# Reading side-chain replacements in a minibinder against an Rrf2 family regulator

The target, a bacterial Rrf2 family transcriptional regulator: MLFEVSIVISKTAKHTIAALTFLAELPEGRFAGAADIAEMIDAPPNYLGKLLKTLADVRLVESRKGKAGGFRLTRPPSEISLIEAVEPIEHVSRWSDCFLGRGCCSGDTPCSVHVRWGKVRDAYLDFLKTTSLADLAARGSISAG

The starting design, a 65-residue minibinder: GNEEKQRLLAIFKYELDKVRATKDDQDLIKQAEEDYAEMVEMVKDPEYSFDDLKLFLDMKIEDYQ

The two are predicted to dock like this:
């Protein structure tokens, strides 16, 4: 029986961050279509398209129909944290307090692992809160081709 | 594991079959067929967890209503 630790970024979160980083590197005012983004980051295009629509619903990106349409960021990359990028998809703010994922450990009845897990979880959440898309979108960090 | 991912795939197939049987929107049917084909490929890739696959299924089920 294997216990999973939820500190590994999911494939979905990786796709989301990669897509938003690609958008962060576009020339100002440019939109990119979901299929083109999916090709560049090697993601399933219909899955990615749905992720991007979810991000548009929370106004992290904006969408435009038409030949020159697609998606673009609504704010400067330096103003968008990783937690803002992943929360709409992953709900990381609702992570279980219990390392075993049972929901049985809480501040009221902590097991010996609970305190140590809490420190790891909080450090990871702090990393997501304090890291921006601009920190990831270094010049040349994601190739267009 | 793999049995759980195959169950998700079976649920997705059931939704596709329901769309084919009950909808007269050919664009929706084509979209559902493409979504299912994509899910089949994602299940083969071990980097997609059960939770990743379940998210895709849940998002598309709503589109098919």
């Amino acid at each position: 029986m294997l216990f999973e630790v939820s500190i590994v970024i999911s494939k979905t979160a990786k796709h989301t961050i990669a897509a938003l980083t690609f958008l962060a590197e576009l020339p100002e005012g440019r939109f990119a279509g979901a299929a083109d983004i999916a090709e560049m980051i090697d993601a399933p295009p219909n899955y990615l398209g749905k992720l991007l629509k979810t991000l548009a619903d929370v106004r992290l990106v904006e969408s435009r129909k038409g030949k020159a349409g697609g998606f673009r960021l609504t704010r400067p990359p330096s103003e968008i944290s990783l937690i803002e990028a992943v929360e709409p998809i992953e709900h990381v703010s609702r992570w279980s307090d219990c390392f075993l994922g049972r929901g049985c450990c809480s501040g009221d009845t902590p097991c010996s692992v609970h305190v140590r897990w809490g420190k790891v979880r909080d450090a990871y959440l702090d990393f997501l809160k304090t890291t921006s898309l601009a920190d990831l979108a270094a010049r040349g960090s994601i190739s267009a081709g | 594991g793999n049995e759980e991912k195959q169950r998700l795939l079976a649920i997705f197939k059931y939704e596709l079959d329901k769309v084919r049987a009950t909808k007269d929107d050919q664009d929706l049917i084509k979209q559902a067929e493409e979504d299912y084909a994509e899910m089949v490929e994602m299940v083969k890739d071990p980097e997609y967890s059960f939770d990743d696959l379940k998210l895709f299924l849940d998002m598309k089920i709503e589109d098919y209503q």

The site is mostly helical and centers on two stretches of the target, Ser10 to His15 and Pro44 to Thr54, with Ile89 and Glu90 alongside. The binder approaches it with helix 2, helix 3 and the loop between them. Below, target residues are marked as such, and all others belong to the binder.

Every structure and binding effect described here is computed, and none is measured. Each mutant is built from and compared with the running best, initially the starting design.

## Q31T+E38R

Problem: What happens when Gln31 becomes threonine and Glu38 becomes arginine, both in helix 2?

Solution: The mutant is a far poorer predicted binder, with no reliable placement on the target. Gln31 only grazes target Asn46, but Glu38 lies against target Pro44, Pro45 and Asn46 and hydrogen-bonds to the backbone of target Asn46 and Tyr47. A carboxylate can accept bonds from backbone NH groups and arginine's side chain cannot, which may explain the loss, although neither replacement is tested alone.

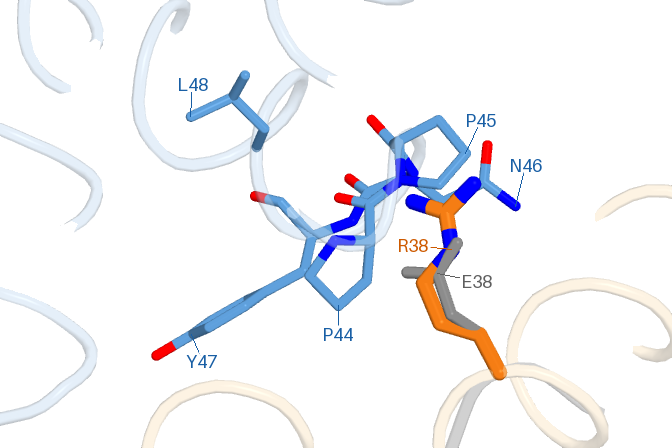
E38R overlaid on the earlier pose, with the old side chain gray, the new one orange and target Pro44 to Leu48 blue. Each close-up shows one of several predicted models, with close polar atoms joined by dashes; the text follows the consensus of the predictions, so the two can differ.

## D35V+M42Q

Problem: How does helix 2 fare with valine for Asp35 and glutamine for Met42?

Solution: Predicted affinity decreases sharply, and the complex cannot be modelled with confidence. Asp35 has only a glancing contact with target Asn46, whereas Met42 rests on the rings of target Pro44 and Tyr47. A polar amide probably suits those rings poorly, and valine, a weak helix former, may add to the cost.

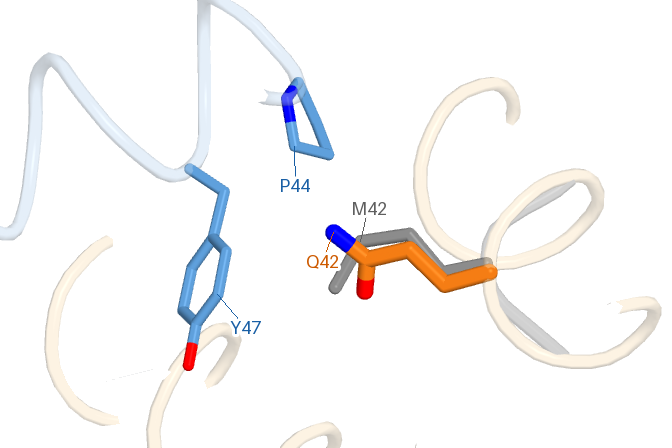
M42Q overlaid on the earlier pose, with target Pro44 and Tyr47.

## E34Q+E47H

Problem: What follows from glutamine at Glu34 in helix 2 and histidine at Glu47 in the loop?

Solution: The pair is computed to be strongly unfavorable, leaving the binding mode uncertain. Glu34 just brushes target Asn46, while Glu47 forms a salt bridge with target Lys11. A mostly neutral histidine would give up that charge pairing, one plausible contributor.

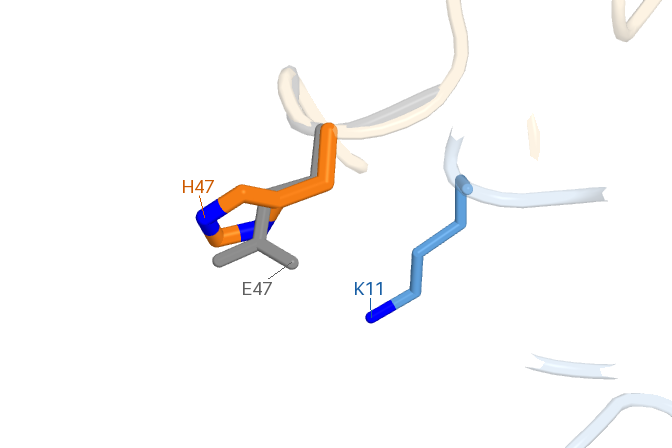
E47H overlaid on the earlier pose, with target Lys11.

## E34L+F56W

Problem: What is the effect of leucine for Glu34 and tryptophan for Phe56 in helix 3?

Solution: This is a large predicted loss. Leu34, like the glutamate, hardly meets target Asn46. Phe56 sits against target Tyr47, and the larger Trp56 also reaches target Asn46 and Lys50, but Met59 loses its contact with target Tyr47. The indole may disturb neighboring packing, so touching more of the target need not mean fitting it better.

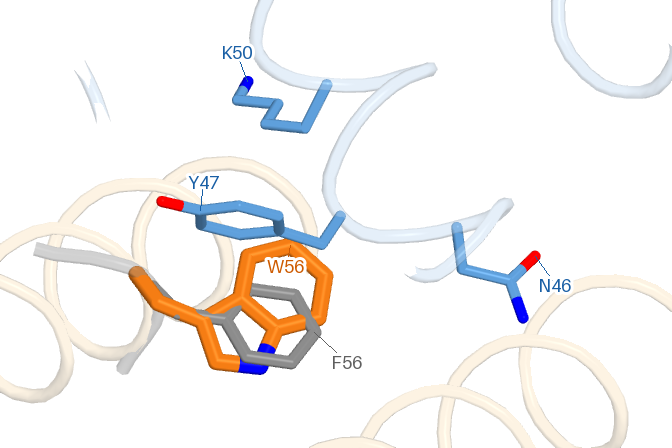
F56W with target Asn46, Tyr47 and Lys50.

## D52Q+D63Y

Problem: How does helix 3 respond to glutamine for Asp52 and tyrosine for Asp63?

Solution: The replacements are predicted to impair binding severely, and no dependable pose emerges. Asp52 lies against target Lys11, hydrogen-bonds to the backbone and side chain of target Thr12, and bonds through its own backbone to target Tyr47. Asp63 pairs with target Lys50. Removing both carboxylates presumably costs more than is saved by easing repulsion between Asp52 and nearby target Glu90.

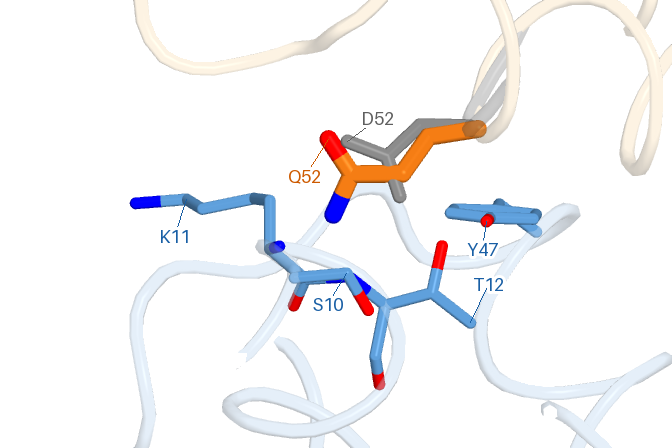
D52Q overlaid on the earlier pose, with target Ser10, Lys11, Thr12 and Tyr47.

## Q31E+E38F

Problem: What if Gln31 becomes glutamate and Glu38 becomes phenylalanine?

Solution: The mutant is a much poorer predicted binder and has no trustworthy placement. Phenylalanine could in principle cover the target prolines, but its ring cannot reproduce the hydrogen bonds from Glu38 to the target backbone. A new acid at peripheral position 31 apparently does not compensate.

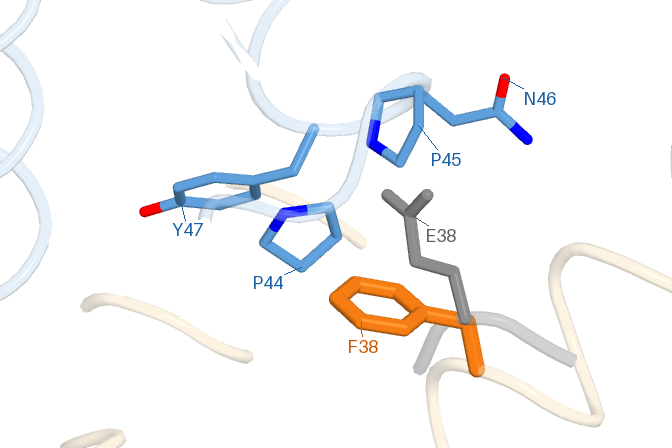
E38F with target Pro44, Pro45, Asn46 and Tyr47.

## D35N+D63V

Problem: What comes of asparagine for Asp35 together with valine for Asp63?

Solution: Predicted affinity decreases greatly. The light contact of Asp35 with target Asn46 and the salt bridge from Asp63 to target Lys50 disappear, and neither new residue touches the target consistently. The binder also shifts, and Tyr48 leaves target Pro44. One or both acids may help orient the helices.

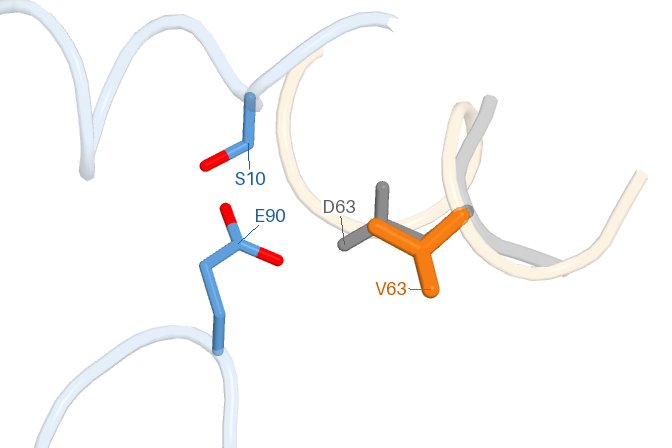
D63V with the old binder overlaid on the new pose, showing target Ser10 and Glu90.

## E34Q+E62D

Problem: How do glutamine for Glu34 and aspartate for Glu62 in helix 3 affect the design?

Solution: The result is a predicted loss, though smaller than the preceding ones. Gln34 still only skims target Asn46, and position 62 has no lasting target contact before or after. Glu38 even gains a hydrogen bond to target Asn46, so the contacts do not explain the outcome.

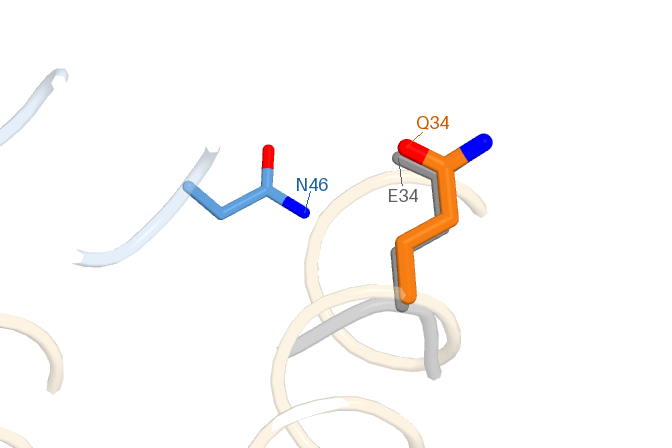
E34Q with target Asn46.

## E34Q+D63E

Problem: What happens when glutamine for Glu34 is paired with glutamate for Asp63?

Solution: This combination is computed to be highly unfavorable, with no convincing model of the complex. Glu63 keeps the charge that Asp63 offers target Lys50, and Glu34 has little contact to lose. The old contacts give no clear reason for so large an effect.

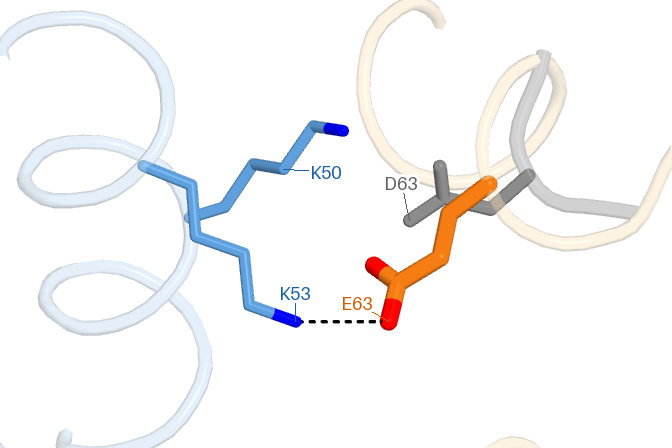
D63E with target Lys50 and Lys53.

## F56I+D63Y

Problem: What do isoleucine for Phe56 and tyrosine for Asp63 do in helix 3?

Solution: They are predicted to impair binding greatly, and the binder's position becomes uncertain. The mutant gives up both the aromatic ring against target Tyr47 and the acid paired with target Lys50. Either could matter, and their shares cannot be separated.

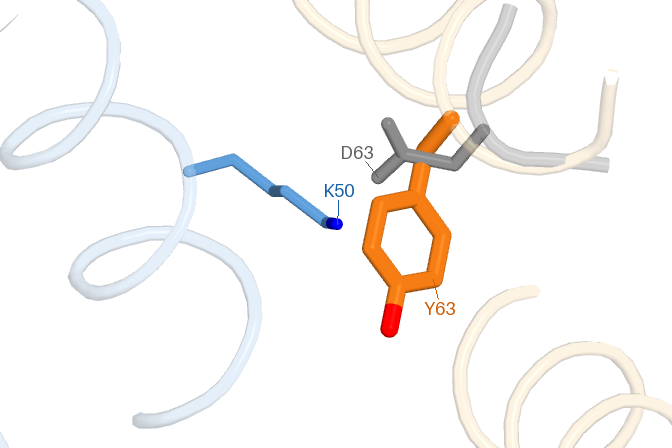
D63Y with target Lys50.

## E47K+D52A

Problem: How does the design fare with lysine for Glu47 and alanine for Asp52?

Solution: The predicted loss is large, and no reliable pose is found. Lys47 puts a positive charge where Glu47 pairs with target Lys11, and the methyl group of Ala52 cannot hydrogen-bond to target Thr12. This end of the site seems to prefer acidic partners.

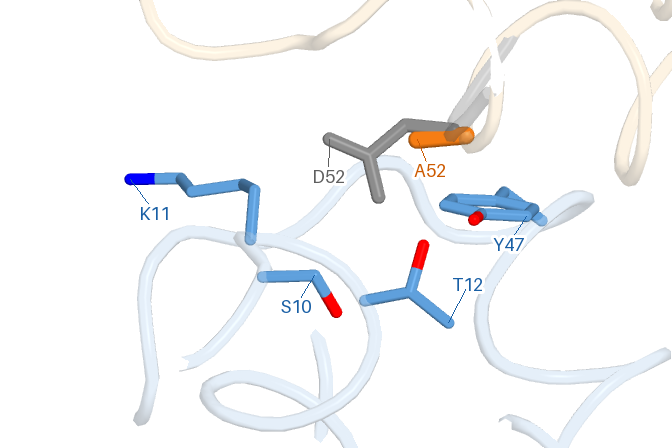
D52A overlaid on the earlier pose, with target Ser10, Lys11, Thr12 and Tyr47.

## E34S+M59L

Problem: What follows from serine for Glu34 and leucine for Met59 in helix 3?

Solution: The mutant is a better predicted binder and becomes the running best, so both replacements carry forward. Where Glu34 only brushes target Asn46, Ser34 hydrogen-bonds to it through both backbone and side chain. Met59 touches target Tyr47, Lys50 and Leu51, while Leu59 keeps only the lysine contact. The small serine may let helix 2 settle closer, though leucine could also contribute.

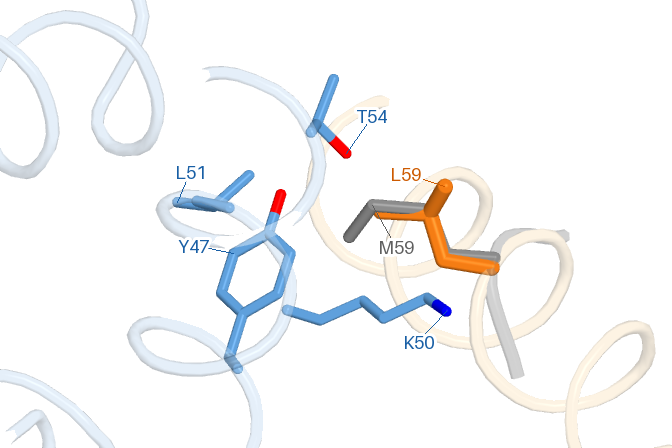
M59L with target Tyr47, Lys50, Leu51 and Thr54.

## S34K+E38D

Problem: What if Ser34 becomes lysine and Glu38 becomes aspartate?

Solution: Predicted affinity decreases steeply, without a dependable structure. Lysine removes the hydroxyl that bonds to target Asn46 and adds length and positive charge. Aspartate keeps the carboxylate that meets the target backbone, with shorter reach. Lysine is the more drastic chemical change, but this pair alone cannot assign the cause.

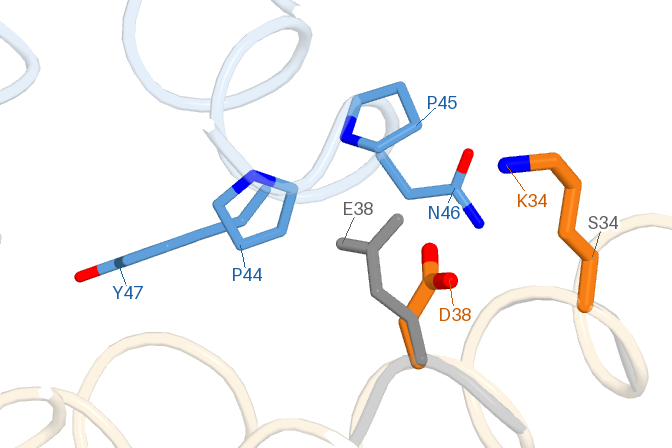
S34K+E38D overlaid on the earlier pose, with target Pro44 to Tyr47.

## E38Y+L59M

Problem: What is the effect of tyrosine for Glu38 with Leu59 returned to methionine?

Solution: The mutant is a far poorer predicted binder and cannot be placed confidently. Leu59 rests on target Lys50, as methionine does in the starting design. Tyrosine is therefore the likelier cause, since it puts a bulky ring where a carboxylate meets the backbone of target Asn46 and Tyr47.

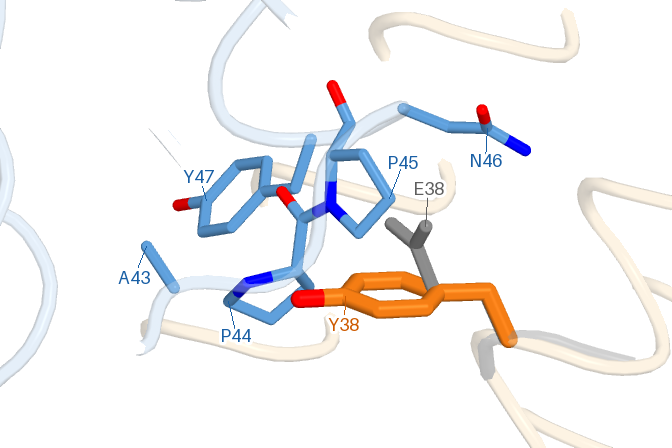
E38Y overlaid on the earlier pose, with target Ala43 to Tyr47.

## E38S+F56Y

Problem: How do serine for Glu38 and tyrosine for Phe56 affect the design?

Solution: They are computed to be very unfavorable, leaving the pose unresolved. Serine is uncharged and probably too short to reach the target backbone as Glu38 does. Tyrosine adds a hydroxyl to a ring that lies against target Asn46 and Tyr47 in the running best, which may carry its own cost.

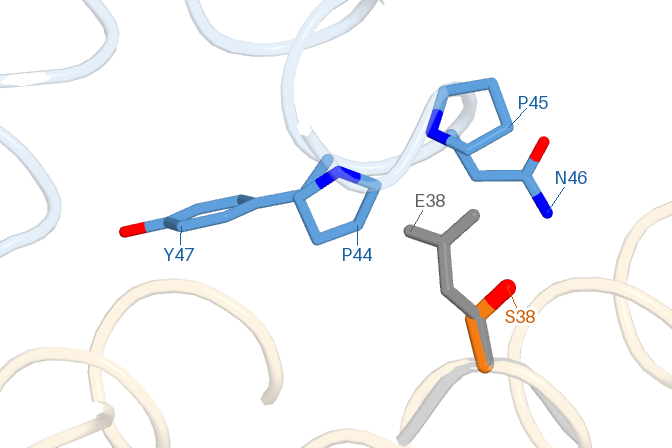
E38S overlaid on the earlier pose, with target Pro44 to Tyr47.

## E38D+K60F

Problem: What comes of aspartate for Glu38 and phenylalanine for Lys60 in helix 3?

Solution: The pair is predicted to improve binding, and both replacements join the running best. Asp38 loses contact with target Pro45 but keeps the bonds to the backbone of target Asn46 and Tyr47 and adds one to the asparagine's side chain. Lys60 scarcely reaches target Lys50, whereas Phe60 lies against it, plausibly trading charge repulsion for nonpolar contact.

Elsewhere, Gln31 gains a hydrogen bond to target Asn46, Phe56 leaves that residue, and Asp35 exchanges a hydrogen bond with it for packing and a salt bridge with target Lys50. Neither replacement earns sole credit, but the tolerance of Asp38 points to lysine as the trouble in S34K+E38D.

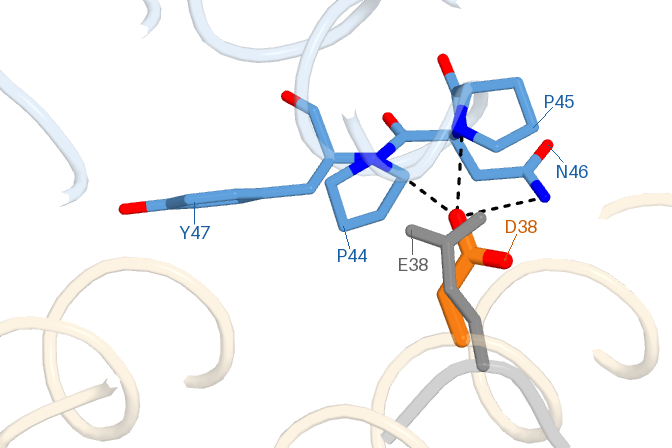
E38D with target Pro44, Pro45, Asn46 and Tyr47.

## D38E+D63E

Problem: What happens when Asp38 and Asp63 both lengthen to glutamate?

Solution: Predicted affinity is essentially unchanged, and the running best stays as it is. Glu38 keeps the bonds to the target backbone and regains target Pro45, but loses the bond to the side chain of target Asn46. Asp35 takes over from Gln31 in bonding to that asparagine. Glu63, like Asp63, pairs with target Lys50 and Lys53. In this setting, charge seems to matter more than length.

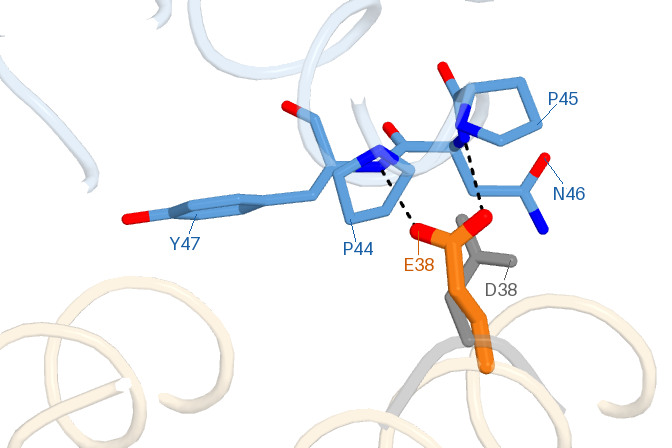
D38E with target Pro44, Pro45, Asn46 and Tyr47.

## M42V+F56I

Problem: How does the design respond to valine for Met42 and isoleucine for Phe56?

Solution: The outcome is a large predicted loss. Val42 keeps target Pro44 but no longer reaches target Tyr47. Ile56 keeps target Tyr47 but loses target Lys50, against which Asp63 now rests. Asp38 and Asp52 also lose their hydrogen bonds with target Tyr47, and Asp52 moves away from target Glu90. The smaller, branched side chains probably loosen the fit around the target tyrosine.

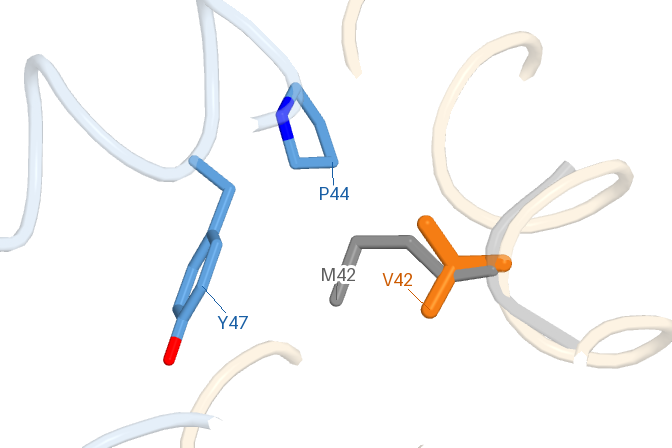
M42V with target Pro44 and Tyr47.

## The final design

The overall best carries E34S+E38D+M59L+K60F and is a far better predicted binder than the starting design, with a confidently modelled interface.

Its sequence: GNEEKQRLLAIFKYELDKVRATKDDQDLIKQAESDYADMVEMVKDPEYSFDDLKLFLDLFIEDYQ

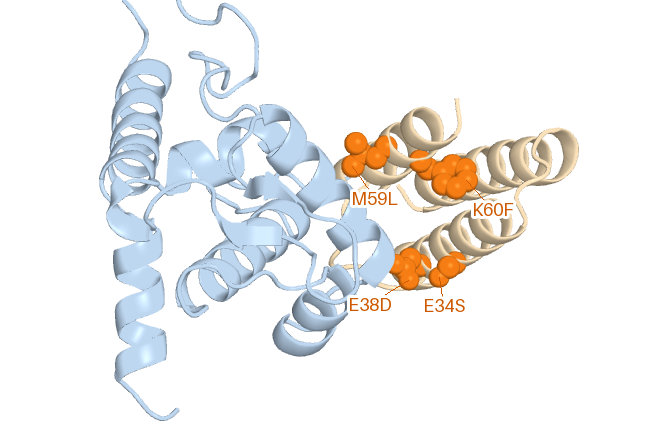
The final complex, with the target pale blue, the binder pale orange and the side chains that differ from the start as orange spheres.

## What this target wants from a binder

Because the replacements come in pairs, preferences at single positions are inferences. In helix 2, the predictions favor aspartate or glutamate at position 38, facing the backbone of target Asn46 and Tyr47 near the start of a target helix. They also favor a small hydrogen-bonding residue, serine, at position 34 beside target Asn46.

Around target Pro44 and Tyr47, the predictions favor keeping the long, flexible Met42 and the aromatic Phe56. Tyr48, which is never varied, lies against target Lys11, His15 and Pro44 and hydrogen-bonds to the histidine. The target's lysines are best matched by acids, with Glu47 at target Lys11, Asp35 at target Lys50, and Asp63 at target Lys50 and Lys53. Asp52 secures target Thr12, while Leu59 and Phe60 give target Lys50 a nonpolar surface to rest on.

The predictions disfavor mutants that remove these acids, put lysine at position 34 or 47, make position 42 polar or short, or exchange Phe56 for a larger ring or a branched chain. Overall, they favor an acidic binder face surrounding closely fitted nonpolar side chains.